Design review: an antibody Fv against a CPCC family cysteine-rich protein

The starting Fv covered a surface made of short strands bearing aromatic side chains, flanked by acidic loops, a stretch rich in glycine and asparagine, and the C-terminal tail. The target was the CPCC family cysteine-rich protein of Pseudoruminococcus massiliensis, possibly one domain of it. Every structure and outcome here came from a computational prediction, and none from an experiment.

Target sequence: MMIDRNNRDGICPICKKYRFPEPNTYEMCQVCGWFDDPLQFEEPNSLGNNDLSLNEYRKKWQNGEIPPPILDYD

Starting design: VH: QVQLQQSGAELVKPGASVKLSCKASGYTLTYFYIHWVKQRPGQGLEWIGEIYYLDGKTNYNQIFEGKATLTVDKSSTTAYLQLSSLTSEDSAVYYCARSPPKLKYFFYWGQGTSVTVSS VL: DIVMTQSPSSLTVTAGEKVTMTCKSSQSLFDSAYNSNLLTWYQQIPGQPPKLLIYWASIRRSGVPDRFTGSGSGTDFTLTISSVQAEDLAVYYCQNSLSSPLTFGVGTKLELK

The predicted pose of the binder on its target:
């Protein structure tokens, strides 16, 4: 099997504070802005729909370097 | 879970315009594209275009330029498709669908809006 | 524009039978940035919106049964249903997900005897 698509209950792998409605569908975490890209989940040093790899994004998040996403304009 | 609710069926006269809506519930659209897809009765799917919700930037299938106008209303998490100068060729079901920004995969679709143009 | 050609246009099969349908693109759908083919398969049950089955040519959406397999690369793609069930009666569309305009095949209609 090339890629395990199980995102373990759908918890955001970056912030651990958000549950994706459906894992592996490129949903965006509303806490930290991470898109649930299944290839980047399985290969955490790869690029994909996110501008950073999973490992790079997690490191920046842990360092407070990722602003919360904009969810509404009002 | 993501839900896209589309406006109700439209019965309109040739030459008129119609504006169809697609409202998200349960999730933000901010960093996503909304796409519109036409399906004539008994026929296949035709991509109309896309709009990036955050900045309203559009990209149209050339065959719908001048026919279709895509807009968003950020205060209500709603995307719109306006069809102008309606003819019988515009009678179809119109779907909205959402994709992530870099990869155009339509994981979530609205239920569709039927437009009937009767002369 | 990338033209998507599906065949056959319709299939009538017996439940439990293996079904294969094809999708050919007028240009390669391979994207070197992702090292992958940007081809998507949808199922549309009559009266319902399309439902995404397969993306990246071969990756099943979560919840799609294992009997559905997407394969192929470049310009030639295949959707296989290893043992057709009654709920699989639908029209199947392939989609160019590589470049605008995002074009669809005309569909393959699957019916049971």
């Amino acid at each position: 099997m090339m890629i395990d698509r199980n995102n373990r209950d759908g918890i955001c792998p970056i912030c651990k504070k958000y549950r994706f409605p459906e894992p592996n569908t490129y949903e965006m975490c509303q806490v930290c802005g991470w898109f649930d890209d299944p290839l980047q989940f399985e290969e955490p040093n790869s690029l994909g729909n996110n501008d950073l790899s999973l490992n790079e994004y997690r490191k920046k998040w842990q360092n407070g370097e990722i602003p919360p996403p904009i969810l509404d304009y009002d | 879970q993501v839900q896209l609710q589309q406006s109700g069926a439209e019965l309109v006269k040739p030459g008129a315009s119609v504006k169809l809506s697609c409202k998200a519930s349960g999730y933000t659209l901010t960093y996503f594209y909304i796409h519109w897809v036409k399906q004539r009765p008994g026929q296949g799917l035709e991509w109309i275009g896309e709009i990036y919700y955050l900045d309203g930037k559009t990209n149209y299938n050339q065959i719908f330029e001048g026919k279709a106008t895509l807009t968003v209303d950020k205060s209500s998490t709603t995307a719109y498709l306006q069809l102008s100068s309606l003819t019988s060729e515009d009678s179809a079901v119109y779907y909205c669908a959402r994709s992530p920004p870099k990869l155009k995969y339509f994981f979530y679709w609205g239920q569709g809006t039927s437009v009937t143009v009767s002369s | 524009d990338i033209v998507m050609t599906q065949s056959p246009s319709s299939l009538t099969v017996t439940a439990g039978e293996k079904v294969t349908m094809t999708c050919k693109s007028s240009q390669s759908l391979f994207d070197s940035a992702y090292n992958s083919n940007l081809l998507t398969w949808y199922q549309q049950i009559p009266g319902q919106p399309p439902k995404l089955l397969i993306y990246w040519a071969s990756i099943r959406r979560s919840g799609v049964p294992d009997r559905f397999t997407g394969s192929g690369s470049g310009t030639d793609f295949t959707l296989t249903i290893s043992s057709v069930q009654a709920e699989d009666l639908a029209v199947y569309y392939c989609q160019n997900s590589l470049s605008s305009p995002l074009t669809f095949g005309v569909g393959t209609k699957l019916e049971l005897k």

Binder residues carry the prefix H: (heavy chain) or L: (light chain), and unprefixed residues belong to the target. Numbering is sequential along each chain. Each step was made on the incumbent, the best design so far, and compared with it.

Step 1. H:Leu54Phe, H:Lys102Gly and H:Tyr108Phe together were predicted to be strongly deleterious. In CDR-H3, H:Lys102 had formed a salt bridge with Asp51, and H:Tyr108 had hydrogen-bonded to Glu22, Thr25 and Glu27. Glycine has no charge and phenylalanine no hydroxyl, so the variant probably lost polar anchors on acidic loops and strand. H:Leu54 had made no steady contact. No reliable complex was modelled, and the blame could not be divided.

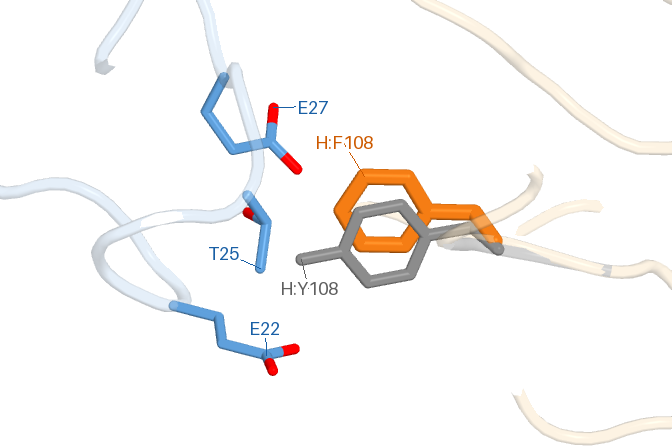
H:Tyr108Phe near Glu22, Thr25 and Glu27, with the old side chain gray, the new one orange and target residues blue. Dashes in these pictures mark polar contacts in a single prediction; a bond that most other predictions lack is treated as absent in the text.

Step 2. With H:Tyr31His, H:Pro100Ile and H:Tyr105Phe, predicted affinity fell sharply. H:Tyr31, in CDR-H1, had rested against Met28, Pro69 and Ile70 and hydrogen-bonded to the Ile70 backbone, while the two CDR-H3 residues had lain against Tyr26. Histidine's shorter reach or a loop loosened by losing proline could have mattered, but the variant had no dependable pose to inspect.

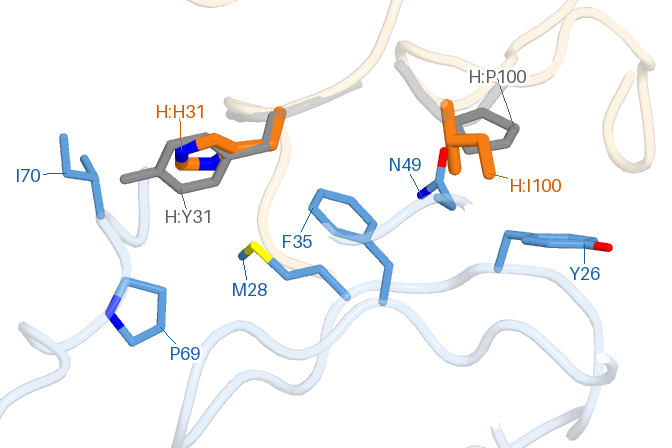
H:Tyr31His and H:Pro100Ile with Tyr26, Met28, Phe35, Asn49, Pro69 and Ile70.

Step 3. The combination of H:Thr30Phe, H:Tyr31Phe and H:Leu103Lys was predicted to bind far more weakly. Both CDR-H1 replacements removed hydroxyls that had bonded to the Ile70 backbone, and lysine put a charge where H:Leu103 had made nonpolar contact with Tyr26. Any of these might explain why the model could not place the variant with confidence.

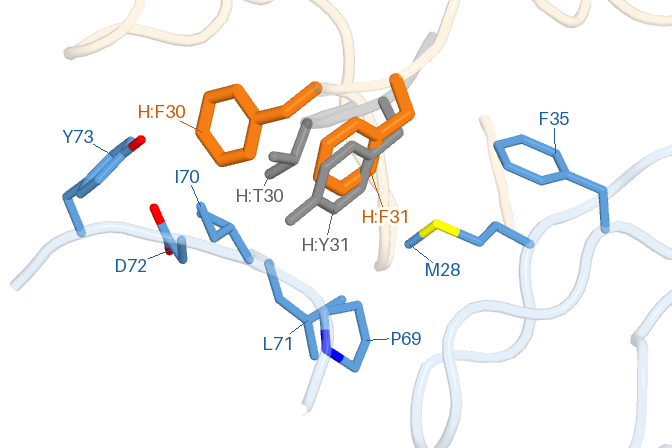
H:Thr30Phe and H:Tyr31Phe beside Met28, Phe35 and the tail from Pro69 to Tyr73.

Step 4. L:Tyr34Lys alone made the modelled interaction much weaker. This CDR-L1 tyrosine had leaned on Gly48, where the absence of a side chain lets a ring approach the backbone. The variant gave no trustworthy pose, and the loss of so modest a contact did not readily explain the size of the drop.

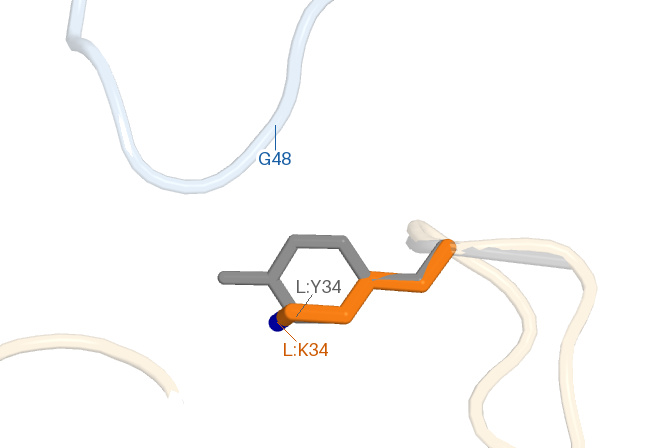
L:Tyr34Lys near Gly48.

Step 5. L:Asp31Ser was predicted to be neutral. Neither side chain at this CDR-L1 position touched the target steadily, which fitted the result. Elsewhere H:Thr28 picked up a hydrogen bond to Asp72, without evident benefit. The starting design remained the incumbent.

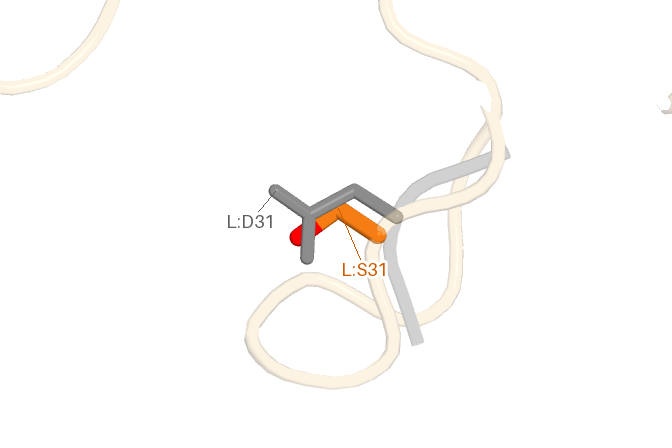
L:Asp31Ser, with no target residue close enough to be drawn.

Step 6. Predicted affinity dropped steeply with H:Phe32Met, H:Phe107Trp and L:Arg61Thr. H:Phe32 had sat against Glu27, Met28 and Phe35, H:Phe107 against Thr25 and Tyr26, and L:Arg61 of CDR-L2 had paired with Glu22. Trading one ring for a flexible chain and enlarging another may have spoiled the fit on the strands, though no credible complex emerged to separate this from the lost charge.

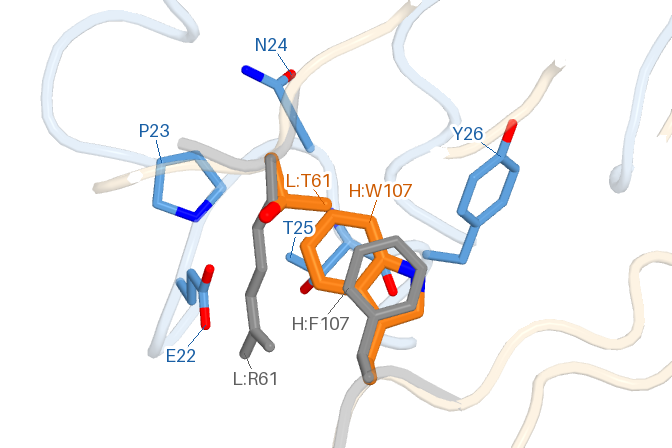
H:Phe107Trp and L:Arg61Thr beside the stretch from Glu22 to Tyr26.

Step 7. H:Tyr31Ile, made on its own, was predicted to be very harmful. Isoleucine offered neither the flat ring that had lain against Met28, Pro69 and Ile70 nor a hydroxyl for the Ile70 backbone, and no convincing pose was found. Hydrophobicity alone was apparently insufficient here, consistent with steps 2 and 3, which had also removed this tyrosine.

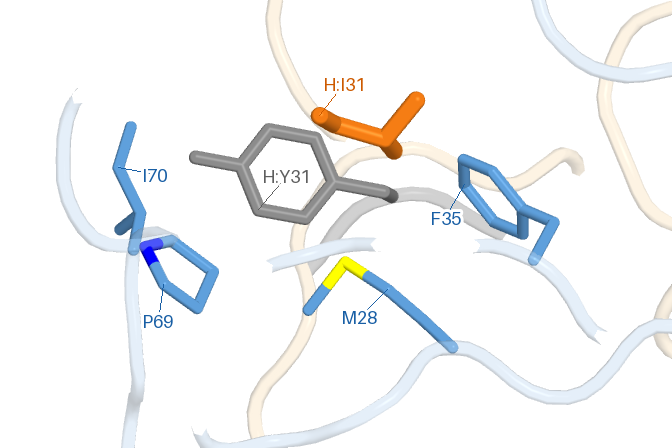
H:Tyr31Ile among Met28, Phe35, Pro69 and Ile70.

Step 8. The L:Tyr34Trp variant was predicted to bind more weakly. The larger ring kept Gly48 and reached Asn49, and the heavy chain added contacts with Pro21 and Asp72. However, L:Tyr55 no longer lay against Tyr26, and L:Trp56 lost its hydrogen bond to it. The extra bulk may have eased the light chain away from that central ring.

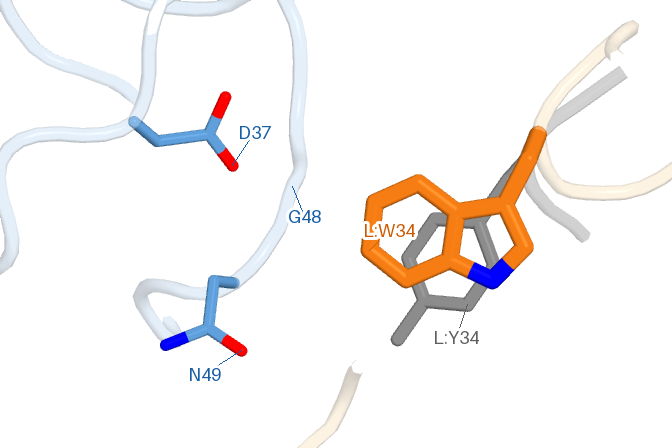
L:Tyr34Trp with Asp37, Gly48 and Asn49.

Step 9. H:Phe107Tyr weakened the modelled interaction. The CDR-H3 ring still met Thr25 and Tyr26, but its new hydroxyl found no target partner. Meanwhile H:Thr30 let go of Ile70, and H:Tyr108 lost its hydrogen bond to Glu22. Accommodating the hydroxyl probably disturbed the fit beyond its own site.

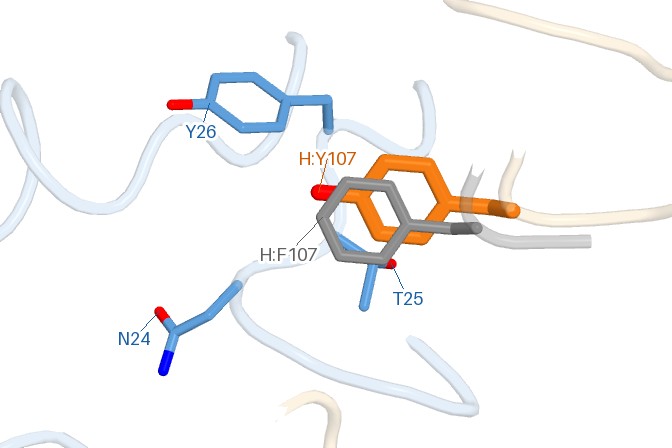
H:Phe107Tyr next to Asn24, Thr25 and Tyr26.

Step 10. H:Thr28Asp, H:Leu54Ile and H:Tyr108His were jointly predicted to be deleterious. The CDR-H1 aspartate kept the Leu71 contact but also met Asp72, bringing like charges together. Histidine retained only the hydrogen bond to Glu27, H:Ile54 stayed clear of the target, and H:Thr30 stopped packing against Ile70. Repulsion and the thinner hydrogen-bond network were both plausible causes.

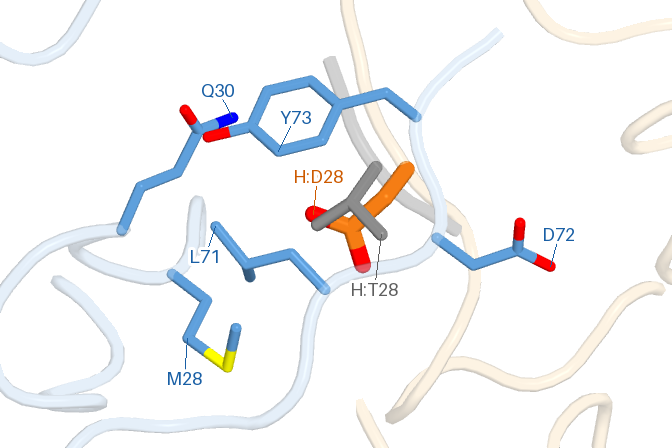
H:Thr28Asp with Met28, Gln30, Leu71, Asp72 and Tyr73.

Step 11. After H:Pro101Ile, H:Tyr108Leu and L:Ile59Val, predicted affinity was far lower. H:Pro101 had pressed against Phe35 and probably stiffened CDR-H3, leucine could not reproduce the hydrogen bonds of H:Tyr108, and L:Ile59 had only grazed Leu39. The heavy-chain changes seemed the likelier causes, but neither was isolated and the pose was unreliable.

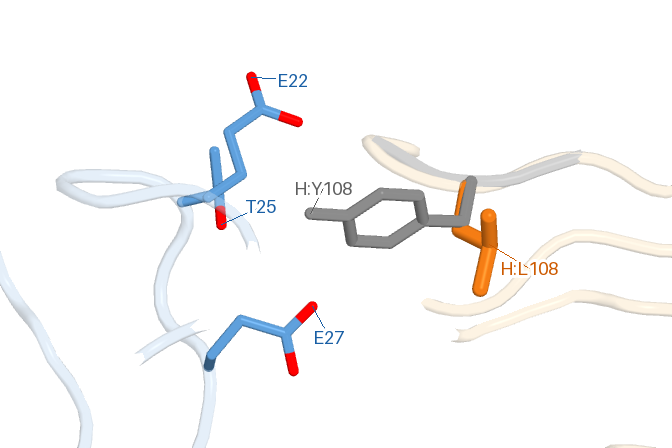
H:Tyr108Leu near Glu22, Thr25 and Glu27.

Step 12. L:Asp31Ser, L:Tyr34Lys and L:Arg61Gln together were predicted to bind more tightly, and all three entered the new incumbent. The pose shifted. L:Lys34 hydrogen-bonded to the backbone of Gly48 and Asn50 and formed a salt bridge with Asp51, L:Trp56 settled against Leu47 and Gly48, and H:Tyr105 gained a hydrogen bond to Tyr26. In exchange, the Glu22 salt bridge of L:Arg61 disappeared, as did the contacts of H:Thr28 with Leu71 and H:Thr30 with Ile70. Neither L:Ser31 nor L:Gln61 touched the target steadily. Given step 4, the lysine seemed to need its companions, perhaps because releasing Glu22 let the Fv move or because losing L:Asp31 removed a competing negative charge.

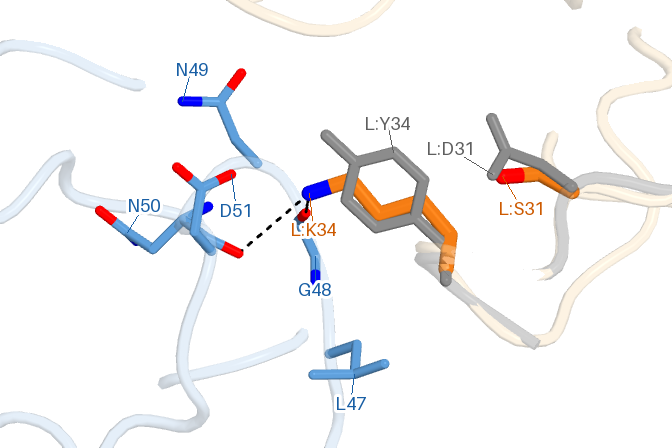
L:Tyr34Lys and L:Asp31Ser beside the loop from Leu47 to Asp51.

Step 13. The reversion L:Lys34Tyr lowered predicted affinity. Tyrosine only brushed Leu47 and Gly48, and the lysine's hydrogen bonds and salt bridge were gone. Added contacts from H:Tyr31 and H:Pro101 did not compensate. This isolated a contribution from lysine in the new background, where its flexible, charged side chain presumably suited the polar loop better than a ring.

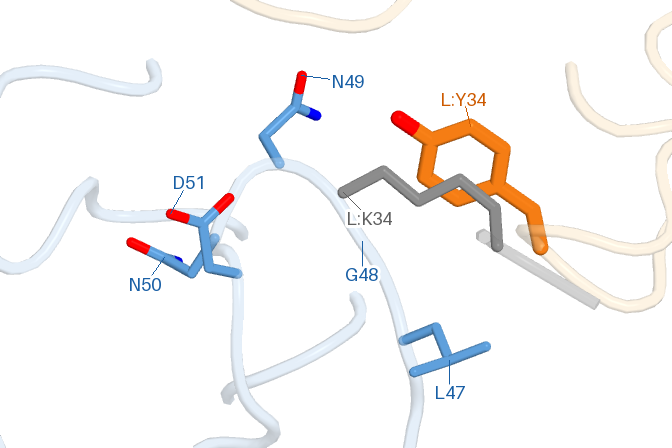
L:Lys34Tyr with Leu47, Gly48, Asn49, Asn50 and Asp51.

Step 14. The modelled interaction became much weaker with H:Arg98Phe, H:Phe107Ile and L:Arg60Leu. At the base of CDR-H3, phenylalanine lost the arginine's hydrogen bond to the Thr25 backbone. H:Ile107 still reached Tyr26, while L:Arg60 had scarcely met Met1. Elsewhere H:Tyr105 left Tyr26, and L:Lys34 lost Asn50 and Asp51. Removing two positive charges against an acidic target may have contributed, though no replacement was tested alone.

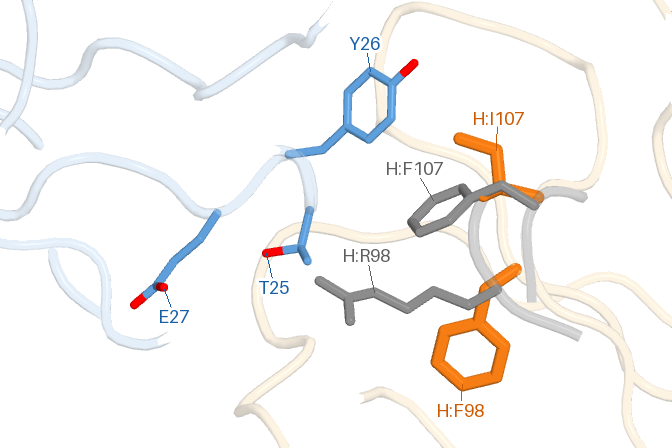
H:Arg98Phe and H:Phe107Ile with Thr25, Tyr26 and Glu27.

Step 15. H:Tyr105Asp was predicted to be beneficial and was carried forward. The CDR-H3 tyrosine had packed against and hydrogen-bonded to Tyr26, whereas aspartate made no steady contact. H:Val2 now met Thr25, and H:Tyr31 gained Phe35 and recovered its bond to the Ile70 backbone, although L:Lys34 lost Asn50 and Asp51. The local contacts did not explain the gain; removing a bulky ring may have let the heavy chain seat better.

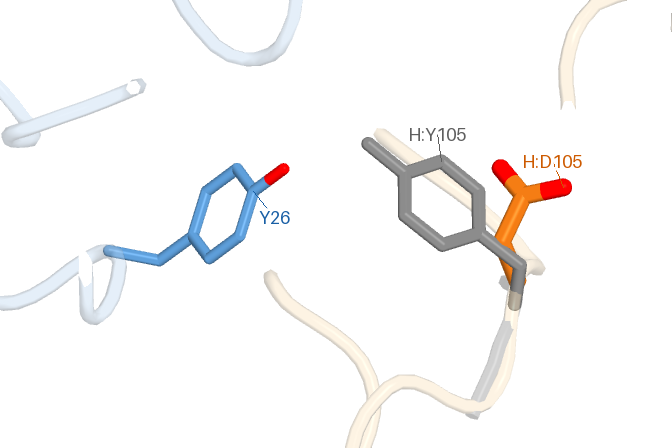
H:Tyr105Asp near Tyr26.

The design from step 15 was the best overall, carrying H:Tyr105Asp, L:Asp31Ser, L:Tyr34Lys and L:Arg61Gln. It was predicted to bind far more tightly than the start, with moderate confidence in its interface.

Final design: VH: QVQLQQSGAELVKPGASVKLSCKASGYTLTYFYIHWVKQRPGQGLEWIGEIYYLDGKTNYNQIFEGKATLTVDKSSTTAYLQLSSLTSEDSAVYYCARSPPKLKDFFYWGQGTSVTVSS VL: DIVMTQSPSSLTVTAGEKVTMTCKSSQSLFSSAKNSNLLTWYQQIPGQPPKLLIYWASIRQSGVPDRFTGSGSGTDFTLTISSVQAEDLAVYYCQNSLSSPLTFGVGTKLELK

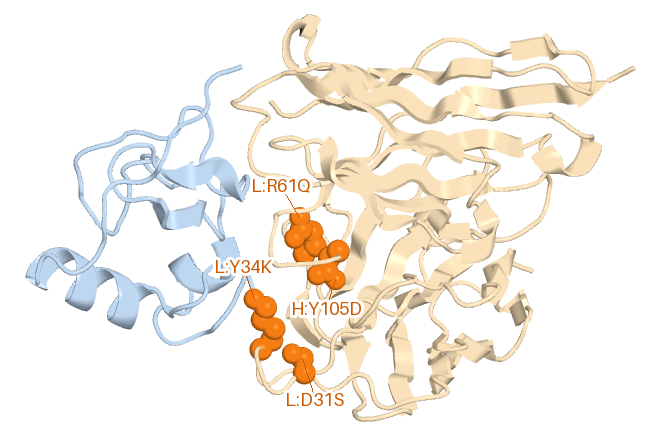
The final complex, with the target pale blue, the binder pale orange and the side chains that differ from the start as orange spheres.

The predictions favored nonpolar cover for the target's exposed rings: H:Pro100, H:Leu103 and H:Phe107 on Tyr26, and H:Pro101 and H:Tyr31 on Phe35. The best-supported requirement was tyrosine at H:31, which offered a ring for Met28 and a hydroxyl for the tail backbone. On the light chain, L:Trp56 covered Leu39, Leu47 and Gly48.

Around that core, the models favored positive, hydrogen-bonding side chains: H:Lys102 at Asp51, H:Lys74 at Asp72, H:Arg98 at the Thr25 backbone and L:Lys34 at the Gly48 backbone. The last was helpful only alongside L:Ser31 and L:Gln61, and a small aspartate was preferred to tyrosine at H:105.

The predictions argued against isoleucine at H:31, tyrosine at H:107 and tryptophan at L:34. Less certainly, since these came in combinations, they disfavored removing the CDR-H3 prolines or positive charges, replacing H:Tyr108, and placing an acid beside Asp72.